A binder for this site on the DUF5830 family protein from Natronomonas faces a problem of mixed chemistry. Leucine, isoleucine and proline side chains lie among acidic and basic ones, and covering the greasy patches means taking water away from charged neighbors that then need other partners.

Target sequence: MDESENPVELGVQLLARLEDAELALPDVIDRIETITTHPETTRAILEEAEKRGHITREGDTVKPAGGQFLSFESEVVSREGDFECRRCGASISTGYFMKLEAGEHGPFGSSCIRKVTGRE

Starting design, a helical minibinder of 89 residues: PNEFERFIESQPGLSPEIRRLMLETARRLMGGAMGPGASPRVQRKALNKFQVAAMMVLLPVMSAEDRRAFEAEMARQWAILEERERRAQ

Co-folded model of the target and the binder:
Amino acid sequence: MDESENPVELGVQLLARLEDAELALPDVIDRIETITTHPETTRAILEEAEKRGHITREGDTVKPAGGQFLSFESEVVSREGDFECRRCGASISTGYFMKLEAGEHGPFGSSCIRKVTGRE
Amino acid sequence: PNEFERFIESQPGLSPEIRRLMLETARRLMGGAMGPGASPRVQRKALNKFQVAAMMVLLPVMSAEDRRAFEAEMARQWAILEERERRAQ
């Protein structure tokens, strides 16, 4: 079941947690694409995150504000099942989910959840 | 050049800097993605990235006429992609 009934809020909260010092706009959009590929929703996420101060943008460059990194120890949960990673599409048996205020975001493989947050 | 590069080149009123940025973005994001070997999933992501980047960079400087033309072209491209997706199942 997809809990993306509030994709704008989920996306804003994802962007608030990014660890990147700076990234290109297409790379930010890649992160948002784990939630939505709808252009108007993607634009709304970016505009609201900027309005709230979670990111700043100059042309094609985005700088996350930082300082609110996700705690993988307390804010990531894993579950066993039959999943498809939301980042890469691979079949996985262990799904990792971010616990954001607006809801859980996932599943991801263990390497992909690090890439989505900018932890690598 | 791909369809998006031709569209960008045909927009009167874009500053040289904005035109260059959009052409580079379209070439990087859409060149391979619009080829016969790209899957609909790859094309969907590329189209989303291009449209969002264009909206964030170009909309503040577009005339109403140019915005309508851009929106019409995006609608055409999404319709083509959605047809491909139906065929690929």

All structures here, and every rise or fall in binding, come from computation, and no experiment has checked them. Each candidate makes one swap in the binder and is compared with the parent sequence, the best design up to that point.

Problem: Asn48, in the binder's third helix, hydrogen bonds to target Glu33 and rests against Thr37. What follows from changing asparagine 48 to threonine?

Solution: Computed binding goes down sharply. Thr48 bonds to the backbone of target Thr37 instead, and target Glu33 also loses its salt bridge with binder Lys49. The shorter, branched side chain probably cannot reach the glutamate.

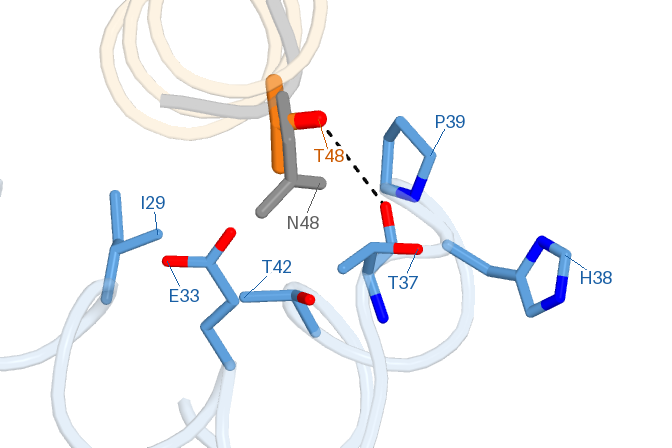
Asparagine 48 to threonine, with the old side chain gray, the new one orange, and target residues including Glu33 and Thr37 blue. Dashes in these pictures mark polar contacts in a single prediction; the discussion ignores those that don't recur across predictions.

Problem: Binder Met55, on the same helix, lies against target Pro39 and Arg43. How does methionine 55 to tyrosine fare?

Solution: Predicted binding is about the same, and the swap is not kept. Tyr55 holds on to target Arg43 but leaves Pro39, while binder Met56 picks up target Leu46, so gain and loss may cancel.

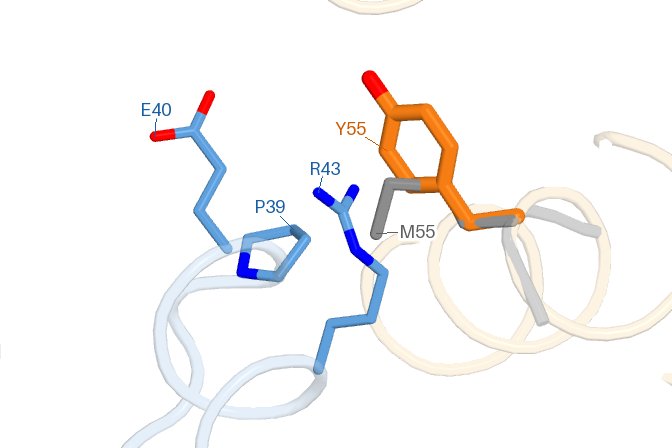
Methionine 55 to tyrosine, beside target Pro39, Glu40 and Arg43.

Problem: Leu21, in the binder's second helix, touches target Asp60. What does leucine 21 to lysine do?

Solution: It is expected to hurt badly. The model cannot place this binder reliably, so contacts offer no explanation. One possibility is that the leucine supports the binder's own fold in a way a charged residue cannot.

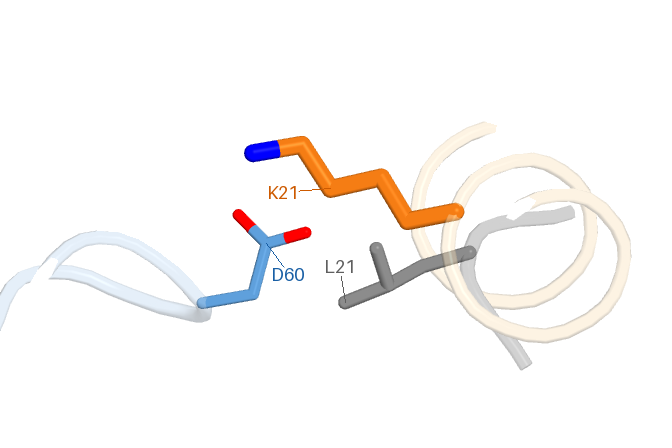
Leucine 21 to lysine, near target Asp60.

Problem: From the fourth helix, binder Trp78 leans on target Pro39. What is the effect of tryptophan 78 to arginine?

Solution: By the model, this candidate is far less likely to bind. Arg78 still meets the proline, but the third helix loses packing against target Thr37 and Glu33. A broad aromatic ring probably seats the binder better than a flexible, charged chain.

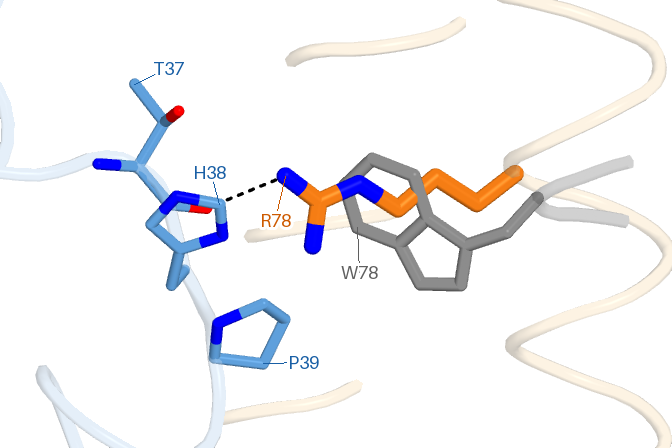
Tryptophan 78 to arginine, with target Thr37, His38 and Pro39.

Problem: Binder Lys49, in the third helix, runs across target Pro26 and Ile29 and forms salt bridges with Asp30 and Glu33. How does lysine 49 to arginine compare?

Solution: Computed binding falls steeply. Arg49 keeps the salt bridges and gives up only the packing against target Glu33, so the contacts hardly explain so large a drop. Its wider tip may fit less comfortably.

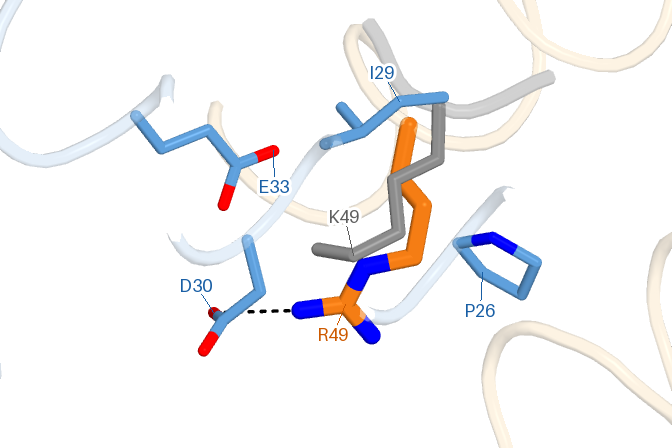
Lysine 49 to arginine, among target Pro26, Ile29, Asp30 and Glu33.

Problem: One turn along, binder Val52 sits among target Ile29, Pro39 and Thr42. What comes of valine 52 to glutamate?

Solution: The swap is expected to hurt greatly. No dependable arrangement of the complex emerges. A likely cause is the cost of burying a carboxylate in a largely nonpolar hollow.

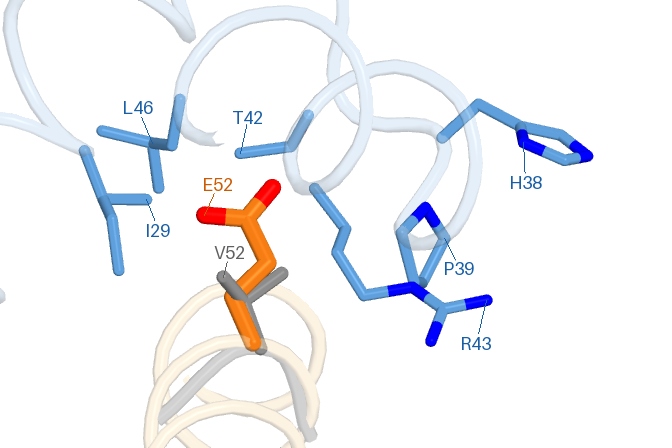
Valine 52 to glutamate, laid onto the earlier design's pose, with target residues including Ile29, Pro39 and Thr42.

Problem: Next door, binder Ala53 only grazes target Leu25 and Ile29. What happens with alanine 53 to tyrosine?

Solution: Computed binding goes up, and this becomes the parent sequence. Tyr53 lies against target Leu25, Pro26 and Asp60 and hydrogen bonds to that aspartate. Binder Met56 gains target Leu46, although binder Lys49 loses its salt bridge to target Glu33. The ring appears to fill space that alanine leaves empty.

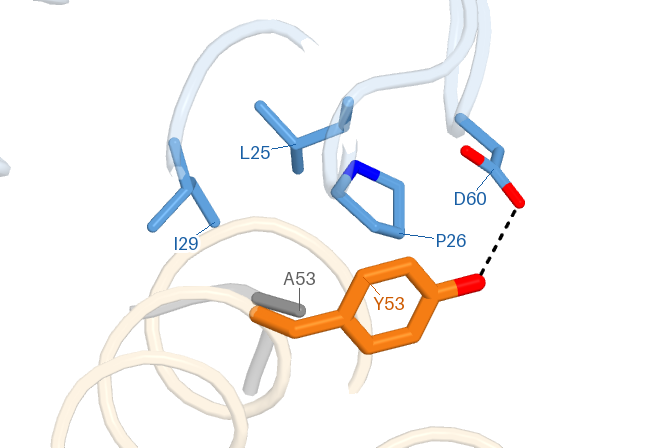
Alanine 53 to tyrosine, with target Leu25, Pro26, Ile29 and Asp60.

Problem: Binder Trp78 still covers target Pro39. How does tryptophan 78 to leucine turn out?

Solution: The model makes binding much less likely. Leu78 scarcely reaches the proline, and binder Lys45 replaces Arg44 against target Thr37. Taken with the arginine result, this suggests that the position needs a large, flat surface and that greasiness alone is insufficient.

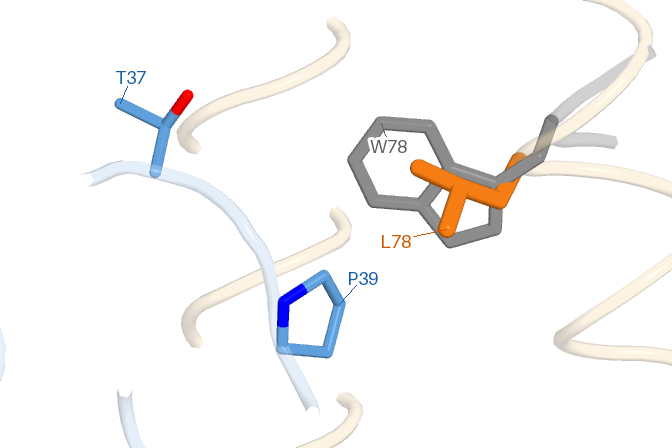
Tryptophan 78 to leucine, near target Thr37 and Pro39.

Problem: Binder Met55 remains in contact with target Pro39 and Arg43. What does methionine 55 to glutamate bring?

Solution: It is expected to help, and it joins Tyr53 in the parent sequence. Glu55 leaves the proline but forms a salt bridge with target Arg43, which now also touches binder Val52. Tyrosine reaches the same arginine without benefit, so the complementary charge is the probable reason.

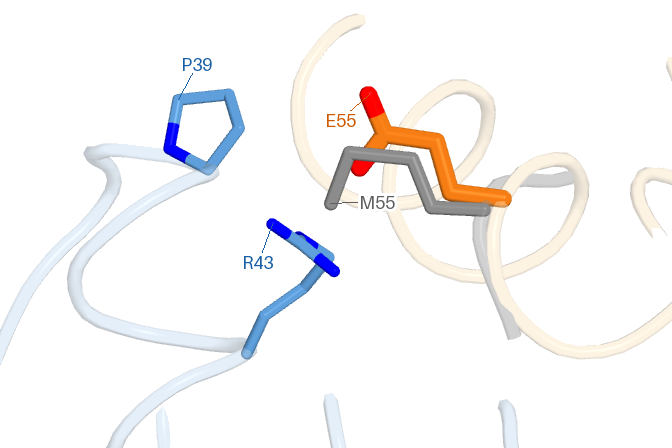
Methionine 55 to glutamate, beside target Pro39 and Arg43.

Problem: Glu65, in the binder's fourth helix, has no lasting contact with the target. What results from glutamate 65 to alanine?

Solution: Computed binding holds roughly level, and the parent sequence stands. Ala65 does not engage the target either, so this side chain probably matters little to the interface.

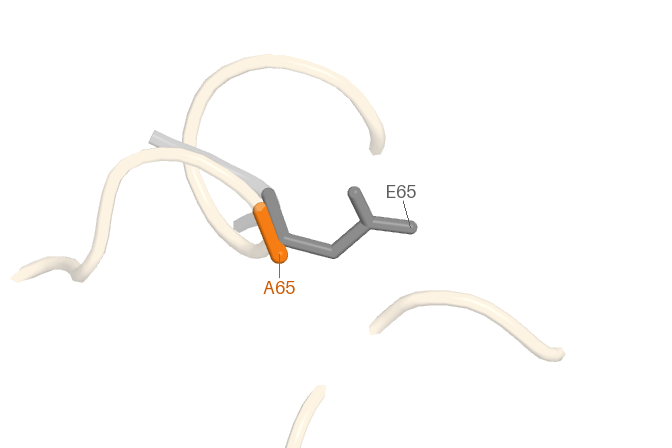
Glutamate 65 to alanine, with no target residue close enough to draw.

Problem: Binder Ala54 is in the third helix but has no regular partner on the target. How does alanine 54 to leucine fare?

Solution: This candidate is less likely to bind, by the model. Leu54 finds no partner either, leaving the drop unexplained by contacts. The added bulk may crowd the binder's own helices.

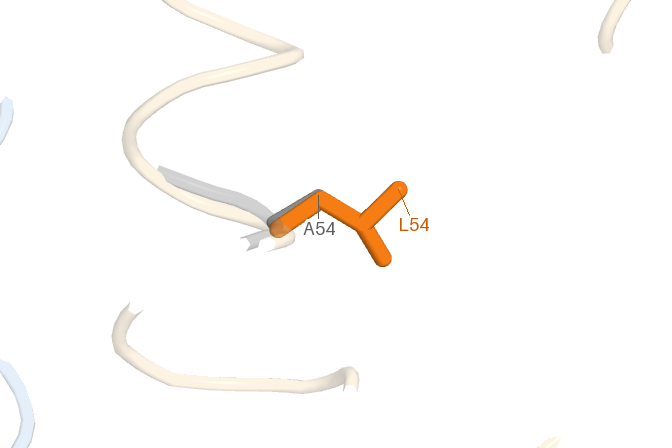
Alanine 54 to leucine, with no target residue in drawing range.

Problem: Earlier in that helix, binder Lys45 rests on target Glu33. What follows from lysine 45 to glycine?

Solution: Computed binding goes down. Gly45 hardly brushes the glutamate, and binder Arg28 loses its salt bridge with target Asp60. Lost packing and glycine's tendency to loosen helices could both contribute.

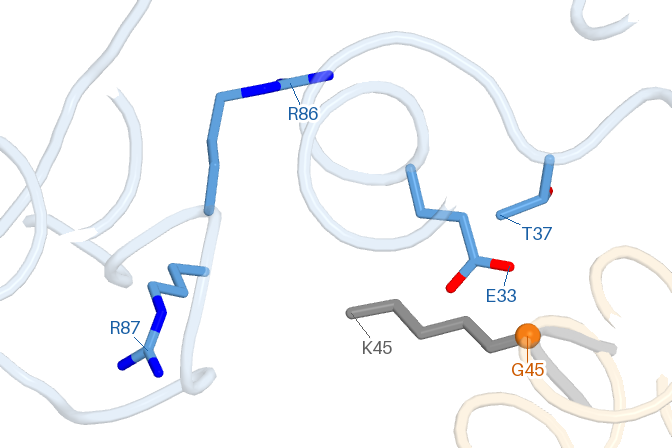
Lysine 45 to glycine, with target Glu33, Thr37, Arg86 and Arg87.

Problem: In the current parent sequence, binder Asn48 hydrogen bonds to target Glu33 and Thr42 and touches Thr37 and Pro39. What does asparagine 48 to methionine do?

Solution: The swap is expected to hurt. Met48 spreads over target Ile29, Glu33, Thr37, Pro39 and Thr42 but makes no hydrogen bonds. As with threonine, the bond to the glutamate is gone, suggesting that well-placed polar contacts matter more here than wider coverage.

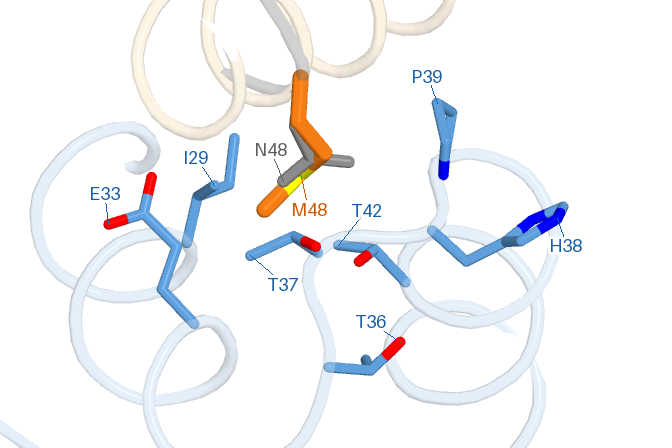
Asparagine 48 to methionine, among target residues including Ile29, Glu33, Thr37, Pro39 and Thr42.

Problem: Late in the third helix, binder Met56 meets target Leu25, Leu46 and Arg57. How does methionine 56 to leucine compare?

Solution: The model sees little difference, and methionine stays. Leu56 retains only target Leu25, which hints that the more distant contacts add little.

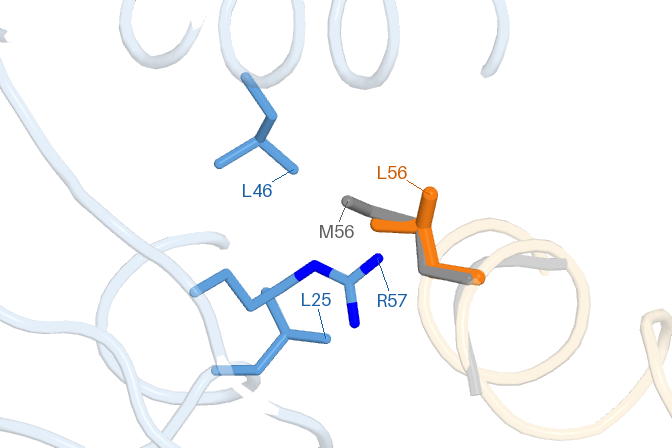
Methionine 56 to leucine, with target Leu25, Leu46 and Arg57.

Problem: Binder Glu73, in the fourth helix, makes no persistent contact with the target. What is the effect of glutamate 73 to valine?

Solution: Computed binding rises, and the swap enters the parent sequence. Val73 also stays clear of the target, so contacts do not account for the gain. It might alter the binder's internal packing or ease repulsion from a target that is acidic overall.

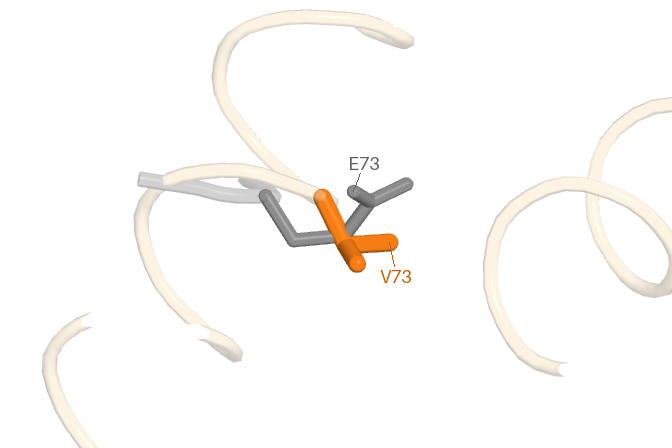
Glutamate 73 to valine, with no target residue near enough to show.

Problem: Binder Val57, in the third helix, lightly brushes target Leu25, Arg57 and Gly59. What comes of valine 57 to proline?

Solution: Binding becomes less likely in the model, and valine is retained. Pro57 has no sustained target contact, and binder Glu55 loses its packing against target Arg43, although binder Lys45 gains a hydrogen bond to the backbone of target Arg86. Proline lacks a backbone amide hydrogen and probably distorts the helix.

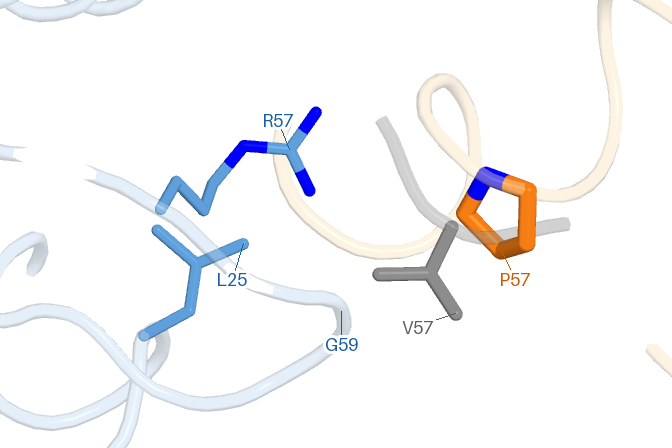
Valine 57 to proline, near target Leu25, Arg57 and Gly59.

The best design overall carries alanine 53 to tyrosine, methionine 55 to glutamate and glutamate 73 to valine. Its computed binding is far above that of the start, and its interface is predicted with confidence.

Final sequence: PNEFERFIESQPGLSPEIRRLMLETARRLMGGAMGPGASPRVQRKALNKFQVYAEMVLLPVMSAEDRRAFEAVMARQWAILEERERRAQ

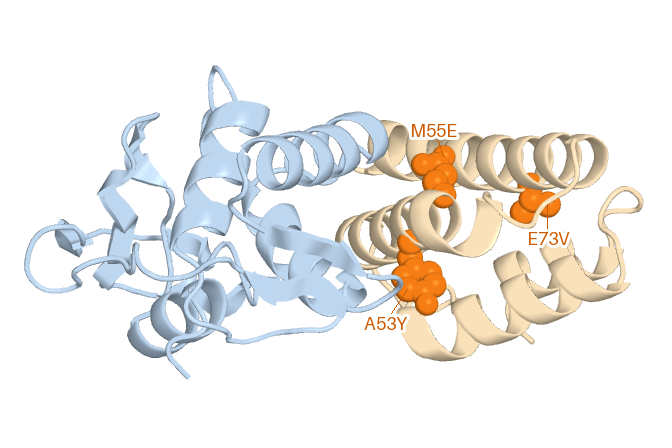
The whole final complex, with the target pale blue, the binder pale orange, and side chains that differ from the start as orange spheres.

Against this target, the predictions favor an interface carried by the binder's third helix. Compact, nonpolar Val52 sits at its center, on target Ile29, Pro39 and Thr42. Beside it, binder Tyr53 covers target Leu25, Pro26 and Asp60, though its hydrogen bond is absent from the final model, and position 56 accepts methionine or leucine. From the fourth helix, a tryptophan at 78 is preferred over target Pro39.

Around this core, the predictions favor closely matched polar side chains: asparagine at 48 to bond with target Glu33, lysine at 45 alongside it, lysine at 49 for target Asp30, and glutamate at 55 for target Arg43. Away from the interface, valine is preferred to glutamate at 73, for uncertain reasons. The binder changes they disfavor are lysine at 21, glutamate at 52, arginine at 49, threonine or methionine at 48, arginine or leucine at 78, the bulk of leucine at 54, and the helix-weakening glycine at 45 and proline at 57.